# Tuning a minibinder against a bacterial methyltransferase-domain protein

The target was a methyltransferase type 12 domain-containing protein from Halobacteriovorax marinus. Its site consisted of an exposed β-strand, two nearby helices and adjoining loops.

Target sequence: MSFYDHQYNNVLSNSYEYSPNNSLLDLIQLFKGQYPSFVPKKALEVGCGAGLHLVNTFEGLQLDGLDISEGAINYVSKENKGQFYCCDFLNFESERKWDLILDGHLLHCLIGASSFDSYFSKVSELLSDKGYLLLEVMCNTRNMDFDEGFYFDERSSVLSDSTKEIRTILTAFEIEQLIQRNGLKIVYLRVDETIKFIPNSIRNESRPSDPDRMRVICLKE

Starting binder, 63 residues: MKEKTFEELEKIAEKHPALARVLKFLAEKDPDARDYRFLLDGDGNKLLVIYPDGKGYERYRLR

Predicted complex (target, then binder):
């Protein structure tokens, strides 16, 4: 989250134009194809940054967004009609429910496995009955190797730079267990070793030793 | 789970709409999808797709 906050703060000081993440768009396309009868009325993008992936995806959809970055929320709210929350997701409180929640790469920015547990608990709270979570997250490959100046703690699964903790990188199995422990049913899972997740902001190209991408669709029954 | 060829899955999919949607999606996304490894449970509820050359896997709950 701190890396994304820094990037979005720079957006305010420089001109920025939103560009959607292609692998998240692929997940959305798969979801629509697999559940053609599902017609969400309200969706929330958590970690939405300066733009939304679900724009024009579902007819009549109320599309809301949440991000901790004030700069990102100020930008996205000017371009979109939904409700926008500048908030730490784990502290977010709402009486509203959403039929669909999309994670815009927020989860792996939370620090520690207990934060992942709290995240899935919060998702379960905010989803309507029979609602879905669409999630993409980096996951541990056993063959990970990190750039100089970055340190991965195998016990906590937390990646740090010289000053702070920046990512949590759990295995796909660990993430599956946290999802299920919080009453969510996994209806689709992909571990994608062909599209790596760059775990920091110092490079533009991925390496084979970077974390894999895990894509998940979860159902609240 | 039992291993199935793409062609065997196509026959099962004639009476299994969720499976049919997965096979259509896979074939549209990758011309080599017929060469993946597929495992289907006895009830036809879970499909595992294993990509070649350690490129990962997918798992679908179909019912």
């Amino acid at each position: 989250m701190s890396f994304y906050d820094h990037q979005y703060n720079n957006v305010l000081s420089n001109s920025y134009e939103y560009s959607p993440n292609n692998s998240l768009l692929d997940l959305i396309q798969l979801f629509k194809g697999q559940y053609p009868s599902f017609v969400p009325k309200k969706a929330l993008e958590v970690g939405c940054g300066a733009g939304l992936h679900l724009v024009n995806t579902f007819e009549g959809l109320q599309l809301d967004g949440l991000d901790i970055s004030e700069g990102a929320i100020n930008y996205v709210s000017k371009e979109n009609k939904g409700q926008f929350y500048c908030c730490d997701f784990l502290n977010f409180e709402s009486e509203r429910k959403w039929d669909l929640i999309l994670d815009g790469h927020l989860l792996h920015c939370l620090i520690g496995a207990s934060s992942f547990d709290s995240y899935f608990s919060k998702v379960s709270e905010l989803l309507s009955d029979k609602g879905y979570l669409l999630l993409e997250v980096m996951c541990n490959t056993r063959n990970m190797d990190f750039d100089e100046g970055f340190y991965f703690d195998e016990r906590s699964s937390v990646l740090s730079d010289s000053t702070k903790e920046i990512r949590t990188i759990l295995t796909a199995f660990e993430i599956e267990q946290l999802i299920q422990r919080n009453g969510l049913k996994i209806v689709y899972l992909r571990v994608d070793e062909t599209i790596k997740f760059i775990p920091n902001s110092i490079r533009n190209e991925s390496r084979p030793s970077d974390p894999d991408r895990m894509r998940v669709i979860c159902l609240k029954e | 789970m039992k291993e199935k060829t793409f062609e065997e899955l196509e026959k099962i999919a004639e009476k299994h709409p969720a499976l049919a949607r997965v096979l259509k999606f896979l074939a549209e996304k990758d011309p080599d999808a017929r060469d993946y490894r597929f495992l289907l449970d006895g009830d036809g509820n879970k499909l595992l797709v294993i990509y070649p050359d350690g490129k990962g896997y997918e798992r679908y709950r179909l019912r």

The binder's third strand paired with the target strand through backbone hydrogen bonds, while its second helix lay against the target's L30 and Q34. Each mutant was built from, and compared with, the best design so far, called the working design. All structures and binding outcomes here were predicted, not measured.

## The paired strand and the helix beside it

The first mutant combined K55N and Y60V. K55 had made a backbone hydrogen bond with target E193 and touched target T194, while Y60 had rested on target Y188. The result was a large predicted loss. The model could not place the binder reliably, perhaps because valine covered less surface than a ring.

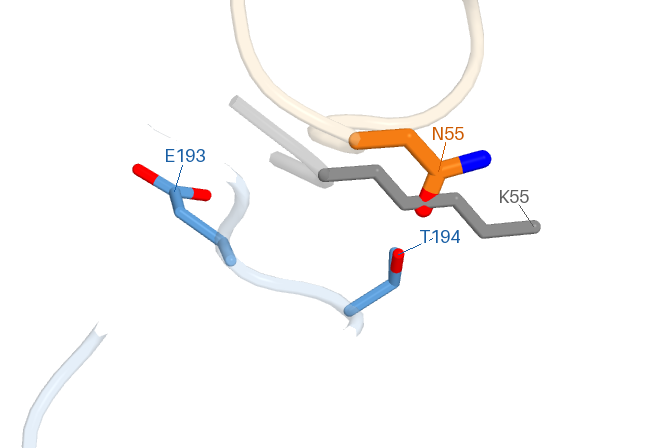
K55N beside target E193 and T194, with the old side chain gray, the new one orange and target residues blue. Here and below, any dashes link polar atoms that lie close in one sampled model; some don't hold up in repeat predictions, and the text doesn't count them.

R21K came with R61I. R21 had hydrogen-bonded to target Q34's backbone and touched target P36; R61 had paired with target V187, close to the similarly charged target K185. This mutant was far inferior by the score. Both hydrogen bonds survived, but contact with P36 and K185 disappeared, possibly outweighing any relief from repulsion.

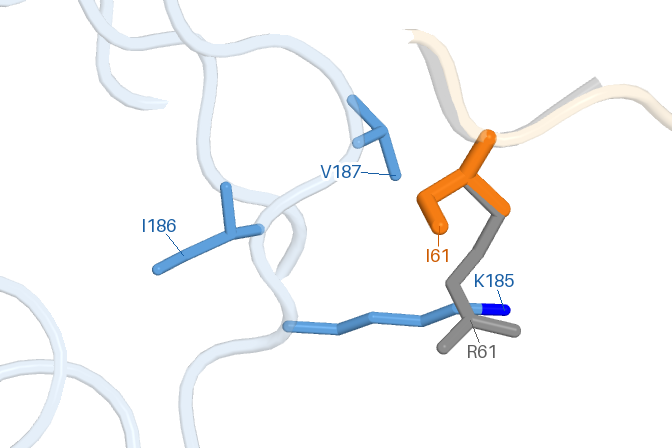
R61I beside target K185, I186 and V187.

Y57H and R59E replaced a ring lying against target L189 and V191 and an arginine salt-bridged to target E176. The pair came out far behind in the prediction. No dependable complex emerged, though facing E176 with another negative charge was a plausible cause.

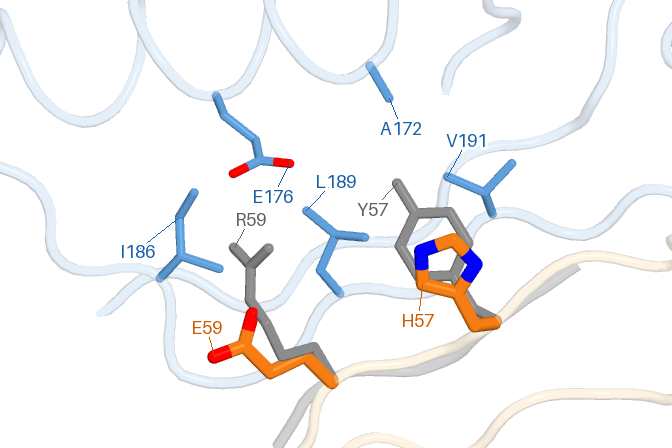
Y57H and R59E overlaid on the working design's pose, near target E176, L189 and V191.

Next came F25E and E58L. F25 had touched target L30; E58 had contacted target R190 and hydrogen-bonded to target Y188. By the model, binding became much less likely. Placement was uncertain, but putting charge against leucine and removing a hydrogen-bonding group could both have hurt.

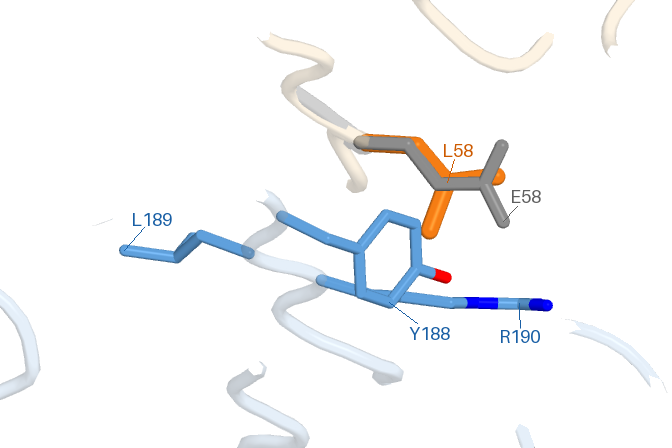
E58L overlaid on the working design's pose, near target Y188 and R190.

K55R and Y60E revisited the contacts with target E193, T194 and Y188. A much weaker binder was expected, and its position was unresolved. Both mutants at these positions had removed the Y60 ring, suggesting that it mattered, although both had also changed K55.

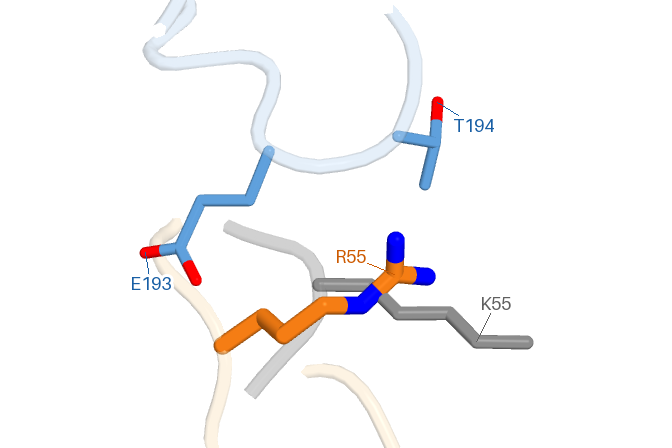
K55R overlaid on the working design's pose, near target E193 and T194.

R21E and E58K reversed two charges, one beside target Q34 and P36, the other beside target Y188 and R190. The predicted loss was large. No trustworthy arrangement was found; repulsion between K58 and target R190 may have contributed.

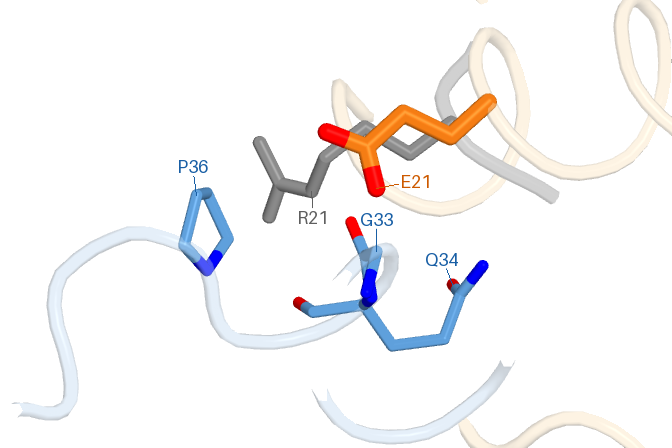
R21E overlaid on the working design's pose, near target Q34 and P36.

F25L and Y57W altered the rings touching target L30 and target L189 and V191, respectively. This mutant was inferior by the score. W57 retained the tyrosine's contacts, whereas L25 touched target G33 instead of L30. Poorer helix packing was one possibility, tryptophan's bulk another.

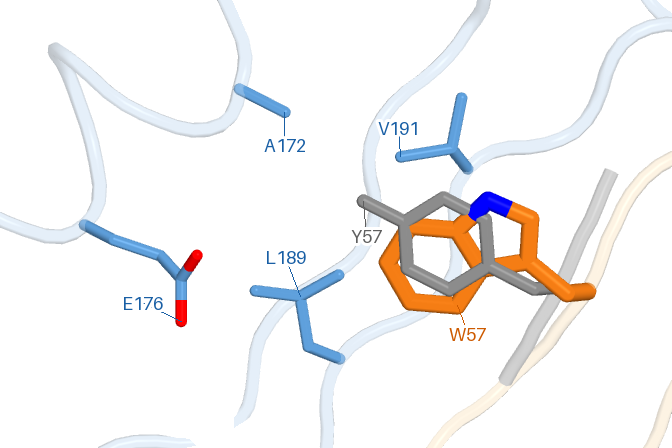
Y57W beside target A172, E176, L189 and V191.

F25Y and R61N changed the ring against target L30 and the arginine beside target K185 and V187. The mutant came out ahead in the prediction and became the working design. Y25 still touched L30, N61 still paired with V187, and the backbone of binder R21 gained a hydrogen bond to target Q34. Removing charge near K185 while preserving the helix contacts may have helped, but neither substitution was tested alone.

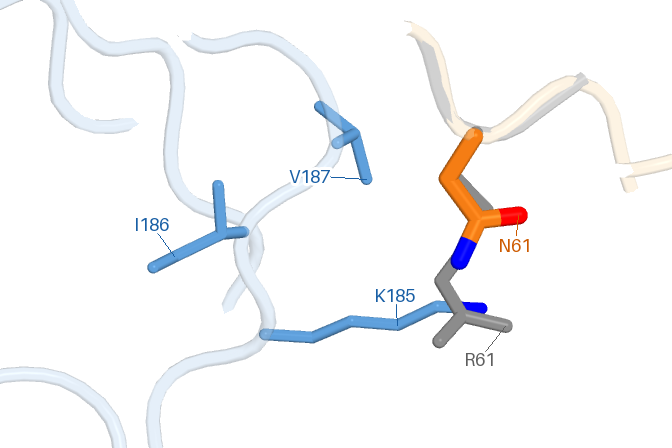
R61N beside target K185, I186 and V187.

## Around target R190 and the strand ends

E58D and R63K followed. E58 now formed a salt bridge with target R190 alongside its hydrogen bond to target Y188, while R63 only grazed target K185. The model rated this mutant less likely to bind. D58 kept those interactions, K63 remained peripheral, and binder K29 gained a salt bridge with target D26, so the contacts did not explain the loss.

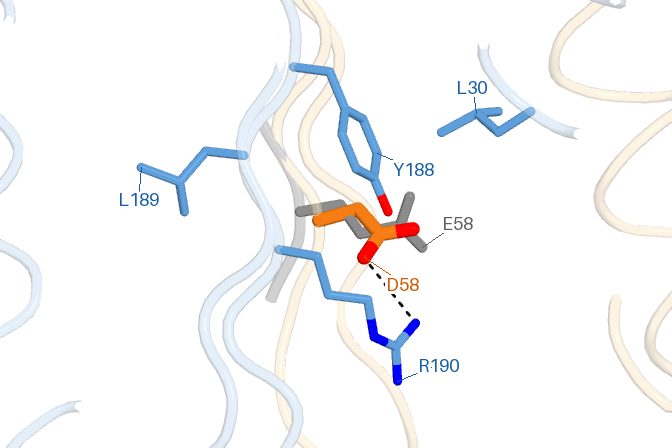
E58D beside target L30, Y188 and R190.

K29I removed a positive charge near target R190, and Y57K replaced the ring against target L189 and V191. Together they fell far behind in the prediction. I29 made no lasting contact, K57 only skimmed the strand, and the backbone bonds from binder positions 55 and 57 vanished. Lysine probably suited this hydrophobic patch poorly, loosening the pairing.

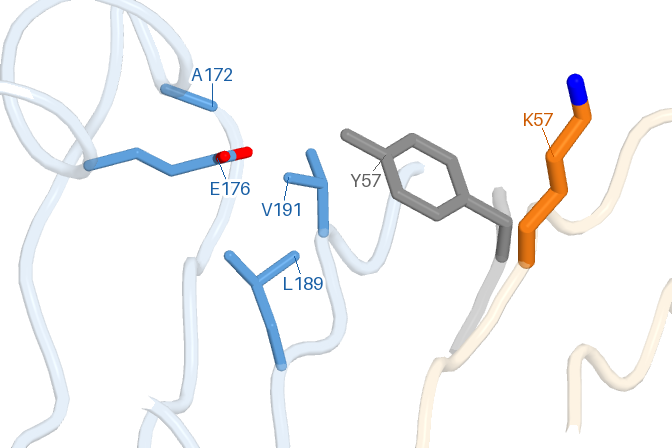
Y57K beside target A172, E176, L189 and V191.

E10Q changed a first-helix residue with no persistent target contact, and G56A changed a glycine that brushed target V191 and E193. The result was a predicted gain, and both substitutions were carried forward. A56 rested against target D192, while binder K29 exchanged its proximity to target R190 for a salt bridge with target D26. Alanine may have added packing and steadied the strand, although a contribution from E10Q could not be excluded.

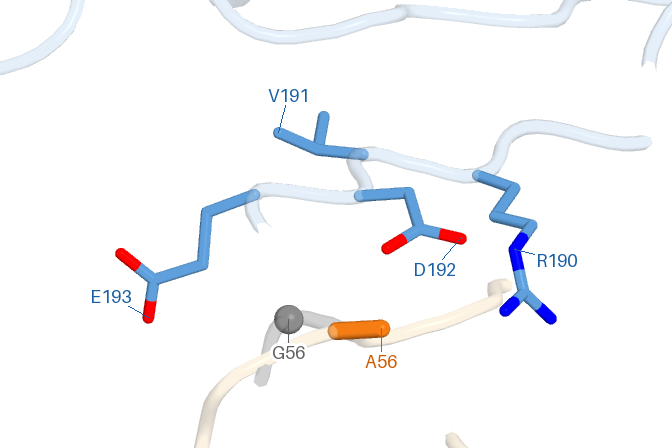
G56A beside target V191, D192 and E193.

## The helix face and the strand's polar contacts

V22A and L62V trimmed a helix residue that scarcely reached target Q34 and a loop residue without a regular target partner. This mutant was far inferior by the score and could not be placed with confidence. Such sparse contacts offered no explanation, though the binder's own packing might have suffered.

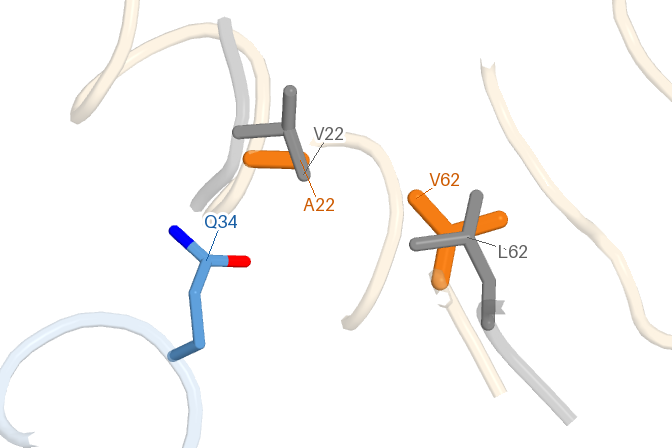
L62V and V22A overlaid on the working design's pose, with target Q34.

Y25N removed the ring against target L30, while E58D shortened the acid contacting target Y188 and R190. The mutant was expected to be a much weaker binder. Its binding geometry was uncertain, but E58D had earlier preserved its contacts, making the missing ring the likelier cause.

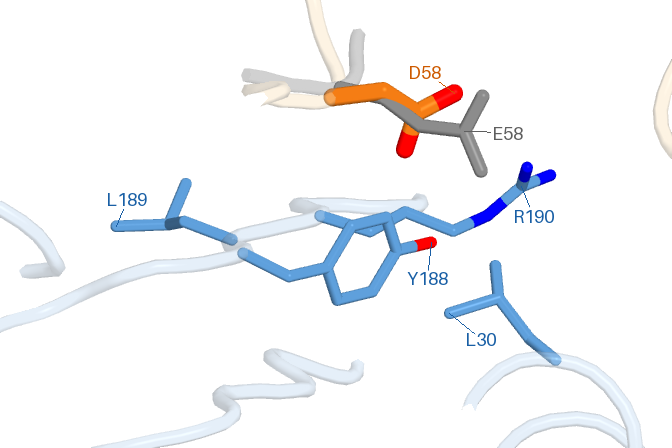
E58D overlaid on the working design's pose, near target L30, Y188 and R190.

E58H and R59M replaced the salt-bridge partners of target R190 and E176. A large predicted loss followed. The model found no convincing complex, plausibly because both complementary charges were gone.

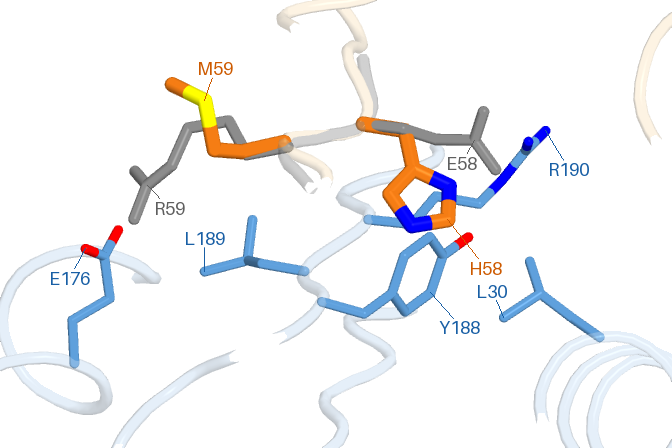
E58H and R59M overlaid on the working design's pose, near target E176, Y188 and R190.

R21Y was paired with Y51T. R21 had engaged target Q34 and P36, and loop residue Y51 had hydrogen-bonded to and leaned on target R190. This mutant came out behind in the prediction. Y21 bonded to target Q29's backbone and touched target L30, G33 and Q34, while T51 had no stable partner. Binder K29 lost its bridge to target D26 and again approached R190. The new helix contacts apparently did not compensate for those lost.

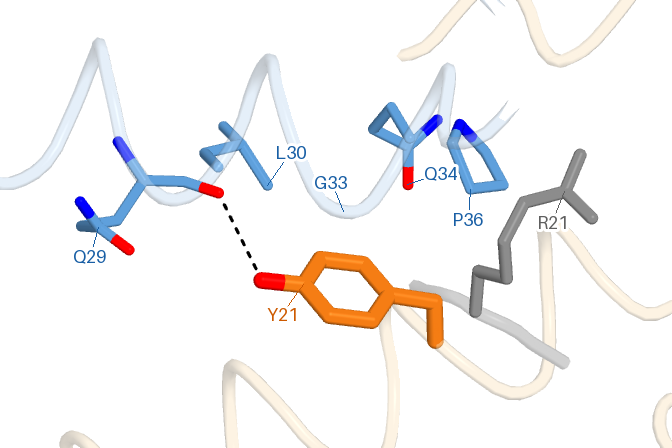
R21Y beside target Q29, L30, G33, Q34 and P36.

## The whole interface

The best design overall carried E10Q, F25Y, G56A and R61N. It was expected to bind more strongly than the start, and its interface was predicted with confidence.

Final sequence: MKEKTFEELQKIAEKHPALARVLKYLAEKDPDARDYRFLLDGDGNKLLVIYPDGKAYERYNLR

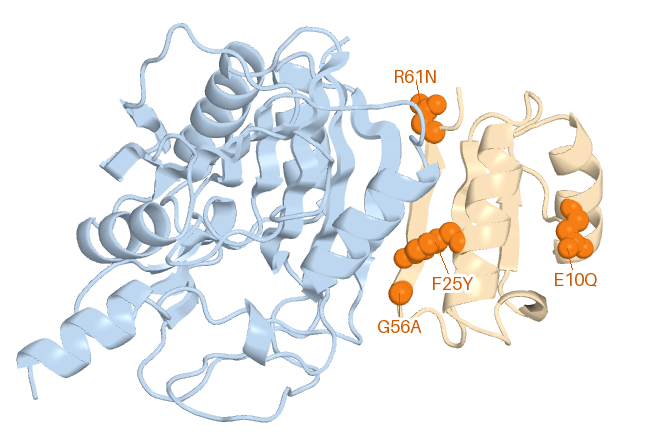
The final complex, with the target pale blue, the binder pale orange and the substituted side chains as orange spheres.

The predictions favored a binder strand whose backbone at positions 55, 57, 59 and 61 paired with target E193, V191, L189 and V187. Along it, they preferred tyrosine at 57 against target L189 and V191, tyrosine at 60 against target Y188 and L30, glutamate at 58 for target R190, and arginine at 59 for target E176. A small alanine suited position 56, and a neutral asparagine suited 61.

Elsewhere on the binder, they favored an aromatic ring at 25 against target L30, arginine at 21 beside target Q34 and P36, lysine at 29 facing target D26, and tyrosine at 51 against target R190.

Because substitutions came in pairs, these individual preferences remained inferences. The changes to avoid, by the model, were replacing interface rings with small or charged side chains, removing or reversing the strand's salt-bridging charges, and trimming the binder's V22 and L62 together.